# Substitutions in a nanobody designed against a CGGC domain-containing protein

Target, CGGC domain-containing protein: MIFTNSLKYGDVVSKLDKEKDTITIVGCNGCVRASGAGGPEKMKELALKLRSDGCNVVDGYMLPVTCVESYIYKAKLSPNVNTVIALTCSAGFFNIKKNFSHVKVVESVEDIGLLVADANTGIIKVVMPYEKHKDKLGEEYIMGSDGKDKVVEKQIPMELEV

Starting nanobody binder (numbered sequentially): QVQLVESGGGLVQPGGSLRLSCAASGFTFSDYYMAWFRQAPGKEREGVSWLNDDGDDKTYVDSVKDRFTISRHNANNTVYLQMNMLKPEDTAIYYCAAIGVDFGGGRFRFIEYWGQGTQVTVSS

Backbone model:
Amino acid sequence: MIFTNSLKYGDVVSKLDKEKDTITIVGCNGCVRASGAGGPEKMKELALKLRSDGCNVVDGYMLPVTCVESYIYKAKLSPNVNTVIALTCSAGFFNIKKNFSHVKVVESVEDIGLLVADANTGIIKVVMPYEKHKDKLGEEYIMGSDGKDKVVEKQIPMELEV
Amino acid sequence: QVQLVESGGGLVQPGGSLRLSCAASGFTFSDYYMAWFRQAPGKEREGVSWLNDDGDDKTYVDSVKDRFTISRHNANNTVYLQMNMLKPEDTAIYYCAAIGVDFGGGRFRFIEYWGQGTQVTVSS
């Protein structure tokens, strides 16, 4: 699975024009939901926050997965929509840009790398981080925490931290 | 039937305080974000404050920060706006709104419920 984190809200909103943009959110219910960077609840939170800040979000689509292109066709953008916020990993973002090539597409999620999950503990481990995130190798997180609940090993005196 | 009923508006002197209440019925209150909007004479309706479903994430328009406090009591289906240090520019009709989403067929849409409004007048 791809481990993902939310981009900072300020970075997303900085790419929007509150007066000119008519926005649909297109989300993936796959890896980003497991990471806690996406899914229905994150879409709701993002949509309501953007509206409170004066952005013209009009609707959204929660697709089963966005890395499978046939699911992108289920998002039927209203004629007045000129902007899509991708609540997806980079593969979903690529498919959205490809299939909605005449609207602005804005990222809201960052790919970190590949994870493995332990269903018994609810812990995910970063096993193959991308180059820019190589410092995250072996890090463990609570599933669905959006990188906020890092699992910290019990402190072992002086051998691991120094 | 969905209802939002505002109360607590009225006439107050500058520097005074009012507490607005909004009683909700006909929907699952704890699933909705709550907001206060206002519309001054001759102006567009503006957002004043937003509150998430748990009541722990609060947002205010800059002009009312540190003067107004939004809160909710989910057991009573009520949202409040405590307005302190009122100014003449706070004179408006104040509307309670409940805002949620509906996921029908993989499409989400906003659901908005609106109250009738309560008049707040700040005048000497």

All structures and binding outcomes described here were computed by a predictive model, not measured.

## F103W

Phe103, in the binder's CDR3, packed against target Pro40, Met43 and Met62. Replacing it with tryptophan was predicted to improve binding, and the variant became the running best. Trp103 kept the same partners, so its larger ring probably covered this nonpolar patch more fully.

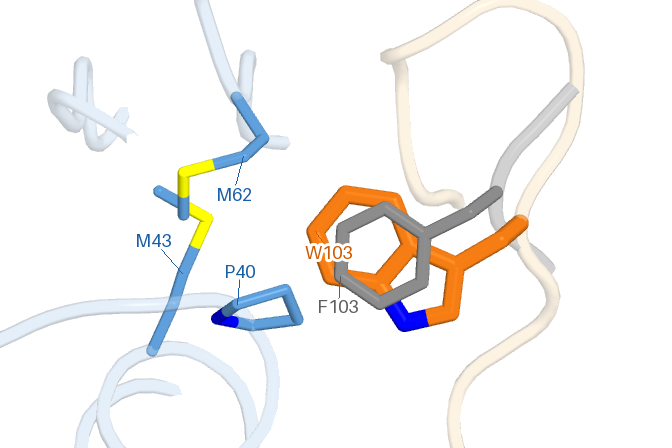
F103W is shown with target Pro40, Met43 and Met62, with the old side chain gray, the new one orange and target residues blue. Here and below, any dashes link polar atoms that lie close in one sampled model; only those that persist from model to model count as bonds in the text.

## F108N

Binder Phe108, also in CDR3, lay against Met43 and Ala47 of a target helix and Asp59 and Gly60 of a strand, forming a backbone-to-backbone hydrogen bond with Gly60. With asparagine here, predicted affinity decreased sharply, and the substitution was discarded. The variant could not be placed reliably on the target. A small polar amide presumably could not replace the phenyl ring between helix and strand.

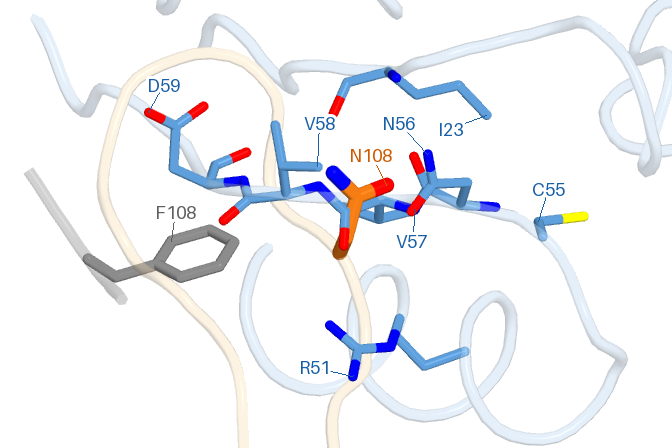
F108N is laid onto the earlier design's pose, near target Arg51, Val57, Val58 and Asp59.

## F108Y

Tyrosine was next substituted at the same site, retaining the aromatic ring and adding a hydroxyl. This was predicted to impair binding severely, so Phe108 stayed. Again, no dependable pose emerged. Aromatic character alone appeared insufficient: the site may lack room for the hydroxyl, or may bury it without a hydrogen-bonding partner.

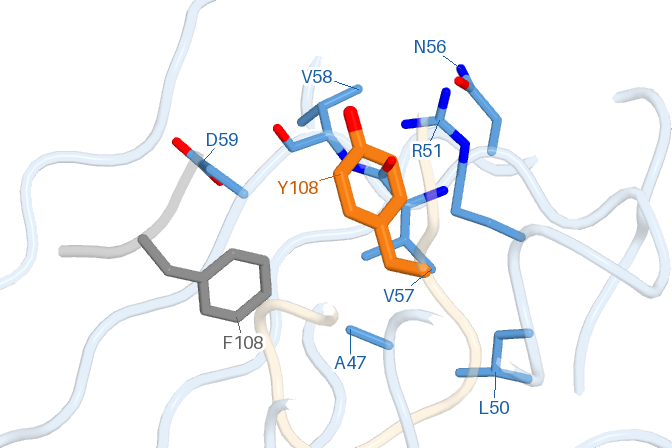
F108Y is laid onto the earlier design's pose, near target Ala47, Leu50, Arg51 and Val57.

## Y33W

Tyr33, in the binder's CDR1, rested on target Leu48. Predicted affinity increased when it became tryptophan, and Y33W joined F103W in the running best. Trp33 retained Leu48 and also reached Glu45 and Lys49. The broader indole likely suited this helix face, where the aliphatic portions of charged side chains extend the nonpolar surface around the leucine.

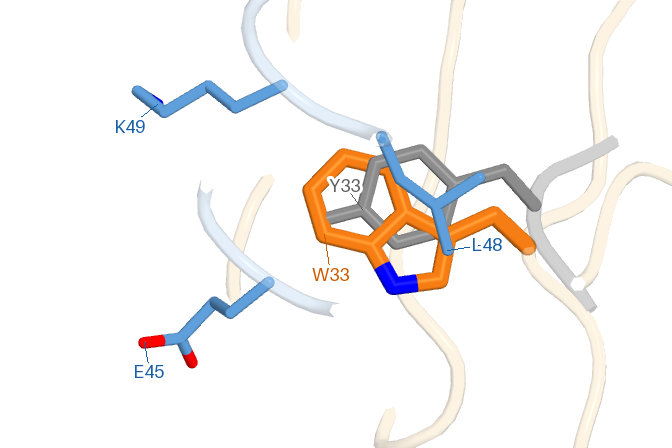
Y33W is shown with target Glu45, Leu48 and Lys49.

## G100W+W103L

In CDR3, Gly100 only grazed target Leu48, whereas Trp103 covered Pro40, Met43 and Met62. Changing them to tryptophan and leucine, respectively, was predicted to impair binding greatly, and neither change was kept.

The binder shifted, leaving Trp100 brushing target Lys44 and Leu103 packed only against Pro40. Binder Trp33 exchanged Lys49 for Lys44, while binder Trp50 gained Leu48 and Lys49. Target Lys44 lost its hydrogen bond to the binder's Asp31 backbone and its salt bridge with binder Asp53. Reduced coverage of the methionines, added bulk at the glycine, or both could have been responsible.

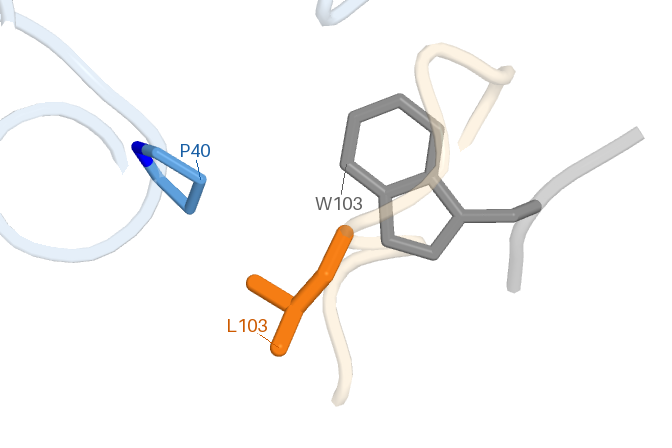
W103L is shown with target Pro40, with the old binder laid onto the new pose.

## D54K+V101I

Binder Asp54, in CDR2, had no stable target contact, while Val101, in CDR3, packed against target Lys44. Substituting lysine and isoleucine, respectively, was predicted to improve binding, and both were carried forward.

Lys54 made no stable contact either, Ile101 remained on Lys44, and binder Trp33 lost its contact with Glu45. Isoleucine may have fitted the lysine's aliphatic stem better, or the charge reversal may have acted at a distance. Neither substitution could be credited individually.

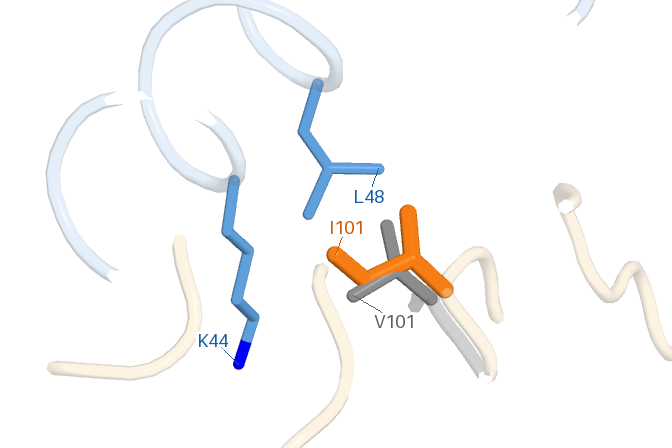
V101I is shown with target Lys44 and Leu48.

## I99E+G104E

Glutamate replaced both Ile99, which packed against target Leu48, and Gly104, a CDR3 neighbor without lasting target contacts. Predicted affinity was essentially unchanged, and the running best was retained.

Glu99 only skimmed Leu48, and Glu104 found no steady partner. Binder Trp50 lost its packing on target Arg51, and binder Asp53 came close to the similarly charged target Glu41. These apparently unfavorable changes did not explain the neutral outcome.

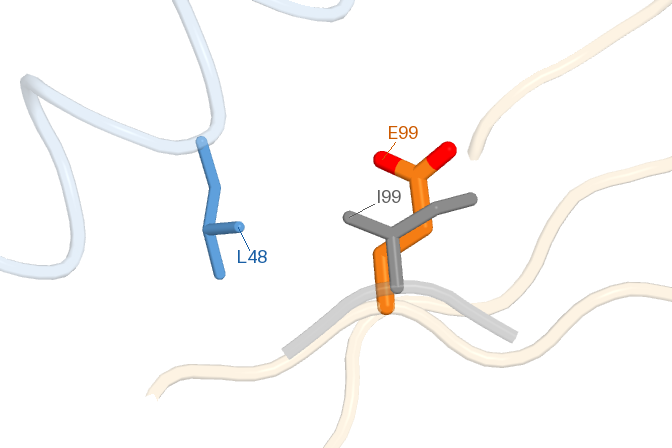
I99E is shown with target Leu48.

## K58A

Lys58, in the binder's CDR2, had no persistent contact with the target. Shortening it to alanine had little effect on predicted binding, and the change was not adopted. Ala58 likewise made no steady contact, consistent with a position that contributed little to the interface.

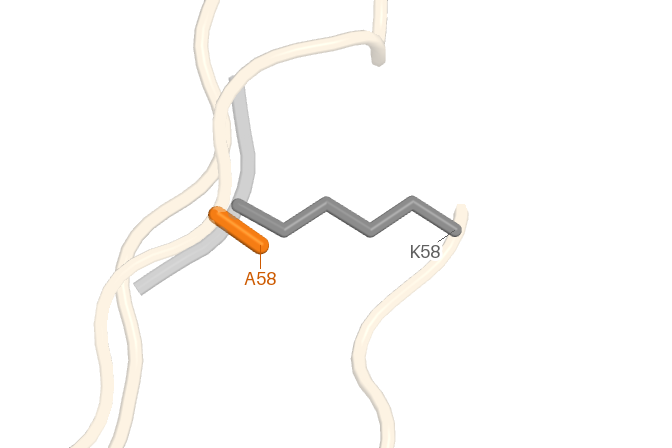
K58A is shown with no target residue close enough to be drawn.

## I99E

Binder Ile99, the CDR3 residue resting on target Leu48, was next changed to glutamate alone. A large decrease in predicted affinity followed, and isoleucine was retained. The model found no reliable pose. A carboxylate is probably a poor partner for leucine because it is costly to strip of water. The earlier neutral pair suggested that G104E had compensated, although the contacts did not reveal how.

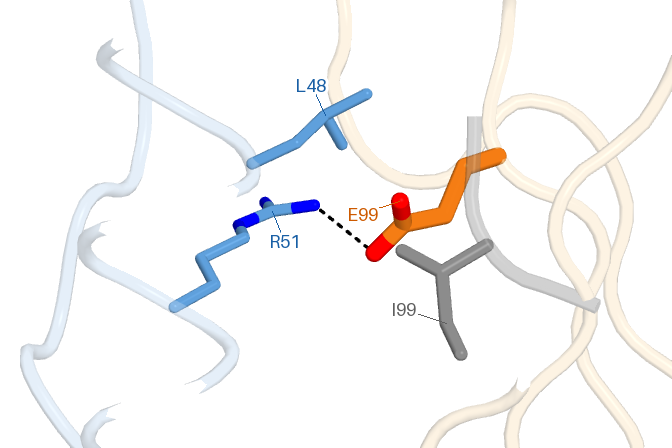
I99E is shown with target Leu48 and Arg51.

## I101V+E112K

This variant returned Ile101, which lay against target Lys44, to valine and replaced Glu112, the CDR3 salt-bridge partner of target Arg51, with lysine. The pair was predicted to impair binding severely and was dropped. Its position on the target was uncertain. Because valine had supported a bound pose in earlier designs, the charge reversal was the likelier cause, though this variant did not isolate it.

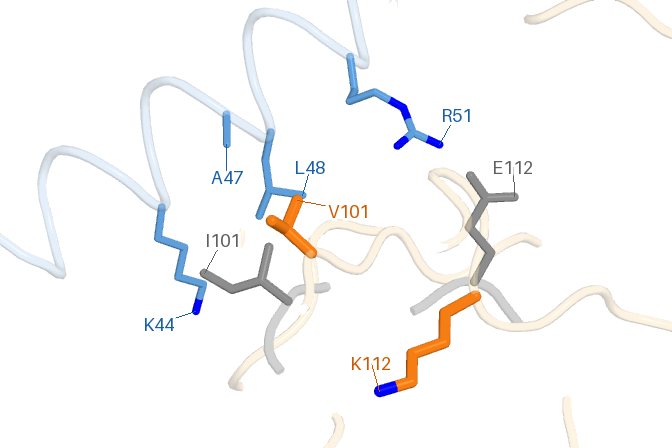
I101V+E112K is laid onto the earlier design's pose, with target Lys44, Ala47, Leu48 and Arg51.

## I99E+R109T

Glutamate at position 99, where isoleucine contacted target Leu48, was combined with threonine in place of Arg109, a CDR3 residue lacking stable target contacts. Predicted affinity fell steeply, leaving the running best unchanged. The binder moved, neither new residue engaged the target consistently, and binder Trp103 lost target Met43. I99E alone had produced a comparable predicted loss, so the role of R109T remained unclear.

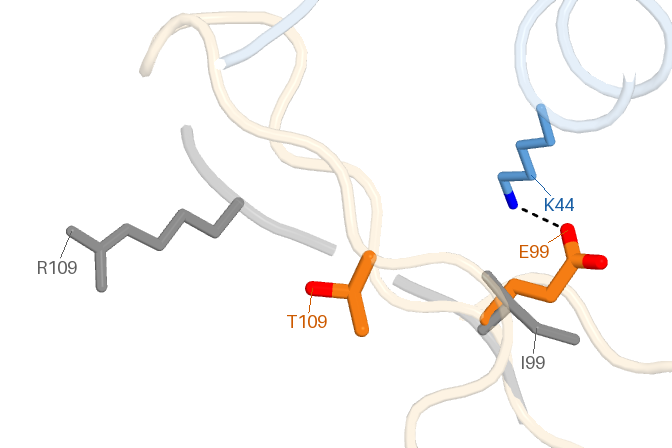
I99E+R109T is shown with target Lys44, with the old binder laid onto the new pose.

## K58A+I99E

Alanine at the non-contacting binder position 58 was paired with glutamate in place of Ile99, the partner of target Leu48. The combination was predicted to impair binding strongly and was set aside. Neither Ala58 nor Glu99 held a target contact. Since K58A alone had been neutral, the loss most likely arose from I99E.

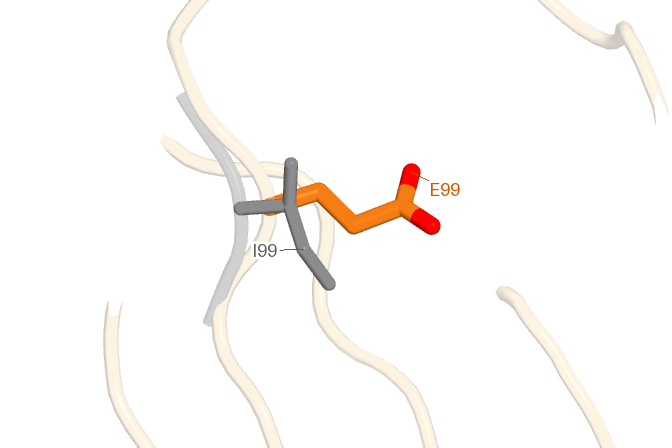
I99E is shown with the old binder laid onto the new pose and no target residue near enough to be drawn.

## I111K

Binder Ile111 lay between the contact residues Phe110 and Glu112 in CDR3 but did not itself engage the target steadily. With lysine in its place, predicted affinity stayed about the same, and the running best stood. Lys111 also formed no lasting contact, suggesting that the charge was tolerated because it lay outside the interface.

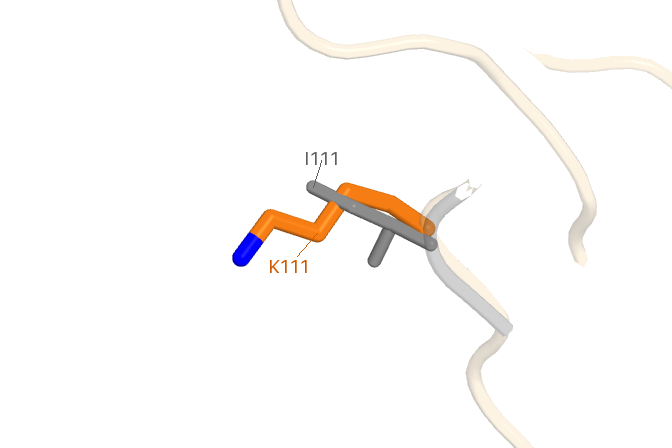
I111K is shown with no target residue within drawing range.

## T28P+I99E

Proline replaced binder Thr28, a CDR1 residue with no stable target contact, while glutamate replaced Ile99 beside target Leu48. Predicted affinity decreased greatly, and both changes were discarded. No trustworthy pose was obtained. As with I99E alone, the lost nonpolar contact was a plausible cause, and any effect of proline could not be separated.

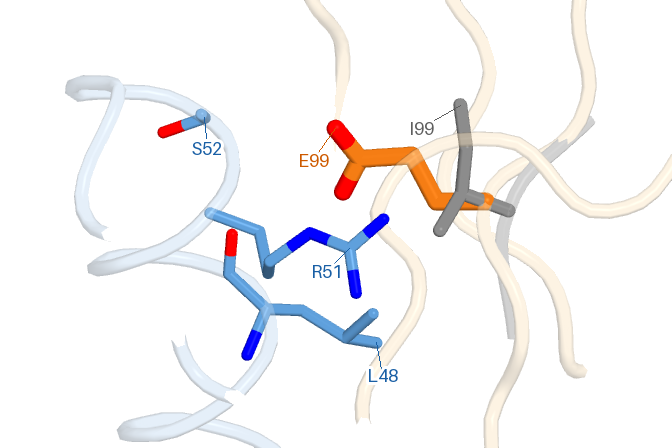
I99E is laid onto the earlier design's pose, with target Leu48, Arg51 and Ser52.

## E112K

Binder Glu112, which formed a salt bridge with target Arg51, was changed to lysine alone. This was predicted to impair binding severely, and glutamate was kept. The variant had no well-defined pose, probably because attraction to the arginine had become repulsion. E112K was thus sufficient to account for the predicted loss with I101V+E112K.

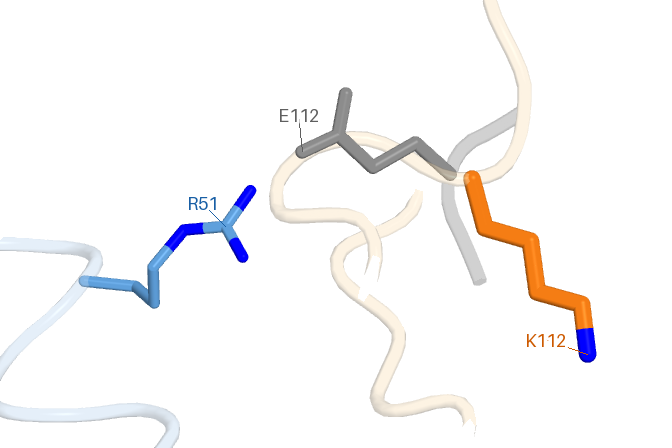
E112K is laid onto the earlier design's pose, with target Arg51.

## Y33W+D54K+V101I+F103W

The best design overall carried these four substitutions. Its predicted affinity was far higher than that of the starting nanobody, and its interface was modelled with confidence.

Final binder: QVQLVESGGGLVQPGGSLRLSCAASGFTFSDYWMAWFRQAPGKEREGVSWLNDKGDDKTYVDSVKDRFTISRHNANNTVYLQMNMLKPEDTAIYYCAAIGIDWGGGRFRFIEYWGQGTQVTVSS

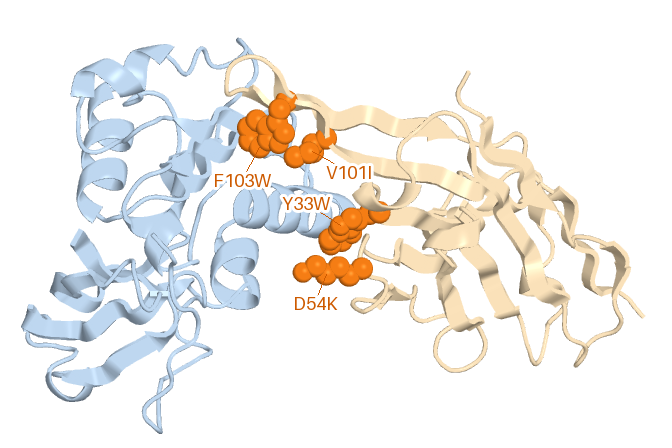
The final complex is shown with the target pale blue, the binder pale orange and the side chains that differ from the start as orange spheres.

The predictions favored broad nonpolar coverage of the target helix and its adjoining strand. Tryptophan was preferred at binder position 103, over target Pro40, Met43 and Met62, and at position 33, over Leu48 and Lys49. Phenylalanine was best at 108, against Met43 and Ala47, and isoleucine suited position 99, on Leu48. Isoleucine at 101, on Lys44, was favored jointly with Lys54. Binder Phe110 and Trp50 added packing around target Arg51 but were never varied.

Polar contacts complemented this packing. An acidic residue was favored at binder position 112, facing target Arg51. Binder Asp53, Asp57 and Arg107, all untested, formed salt bridges with target Lys44, Lys49 and Asp59, respectively, while the backbones of binder Gly106 and Phe108 bonded to those of target Met62 and Gly60.

The predictions argued against polar groups at 108, even a tyrosine hydroxyl, against lysine at 112, and against combining Trp100 with Leu103. Glutamate at 99 was disfavored except alongside G104E, where it brought no gain. Positions 58 and 111 tolerated the substitutions tried without predicted benefit.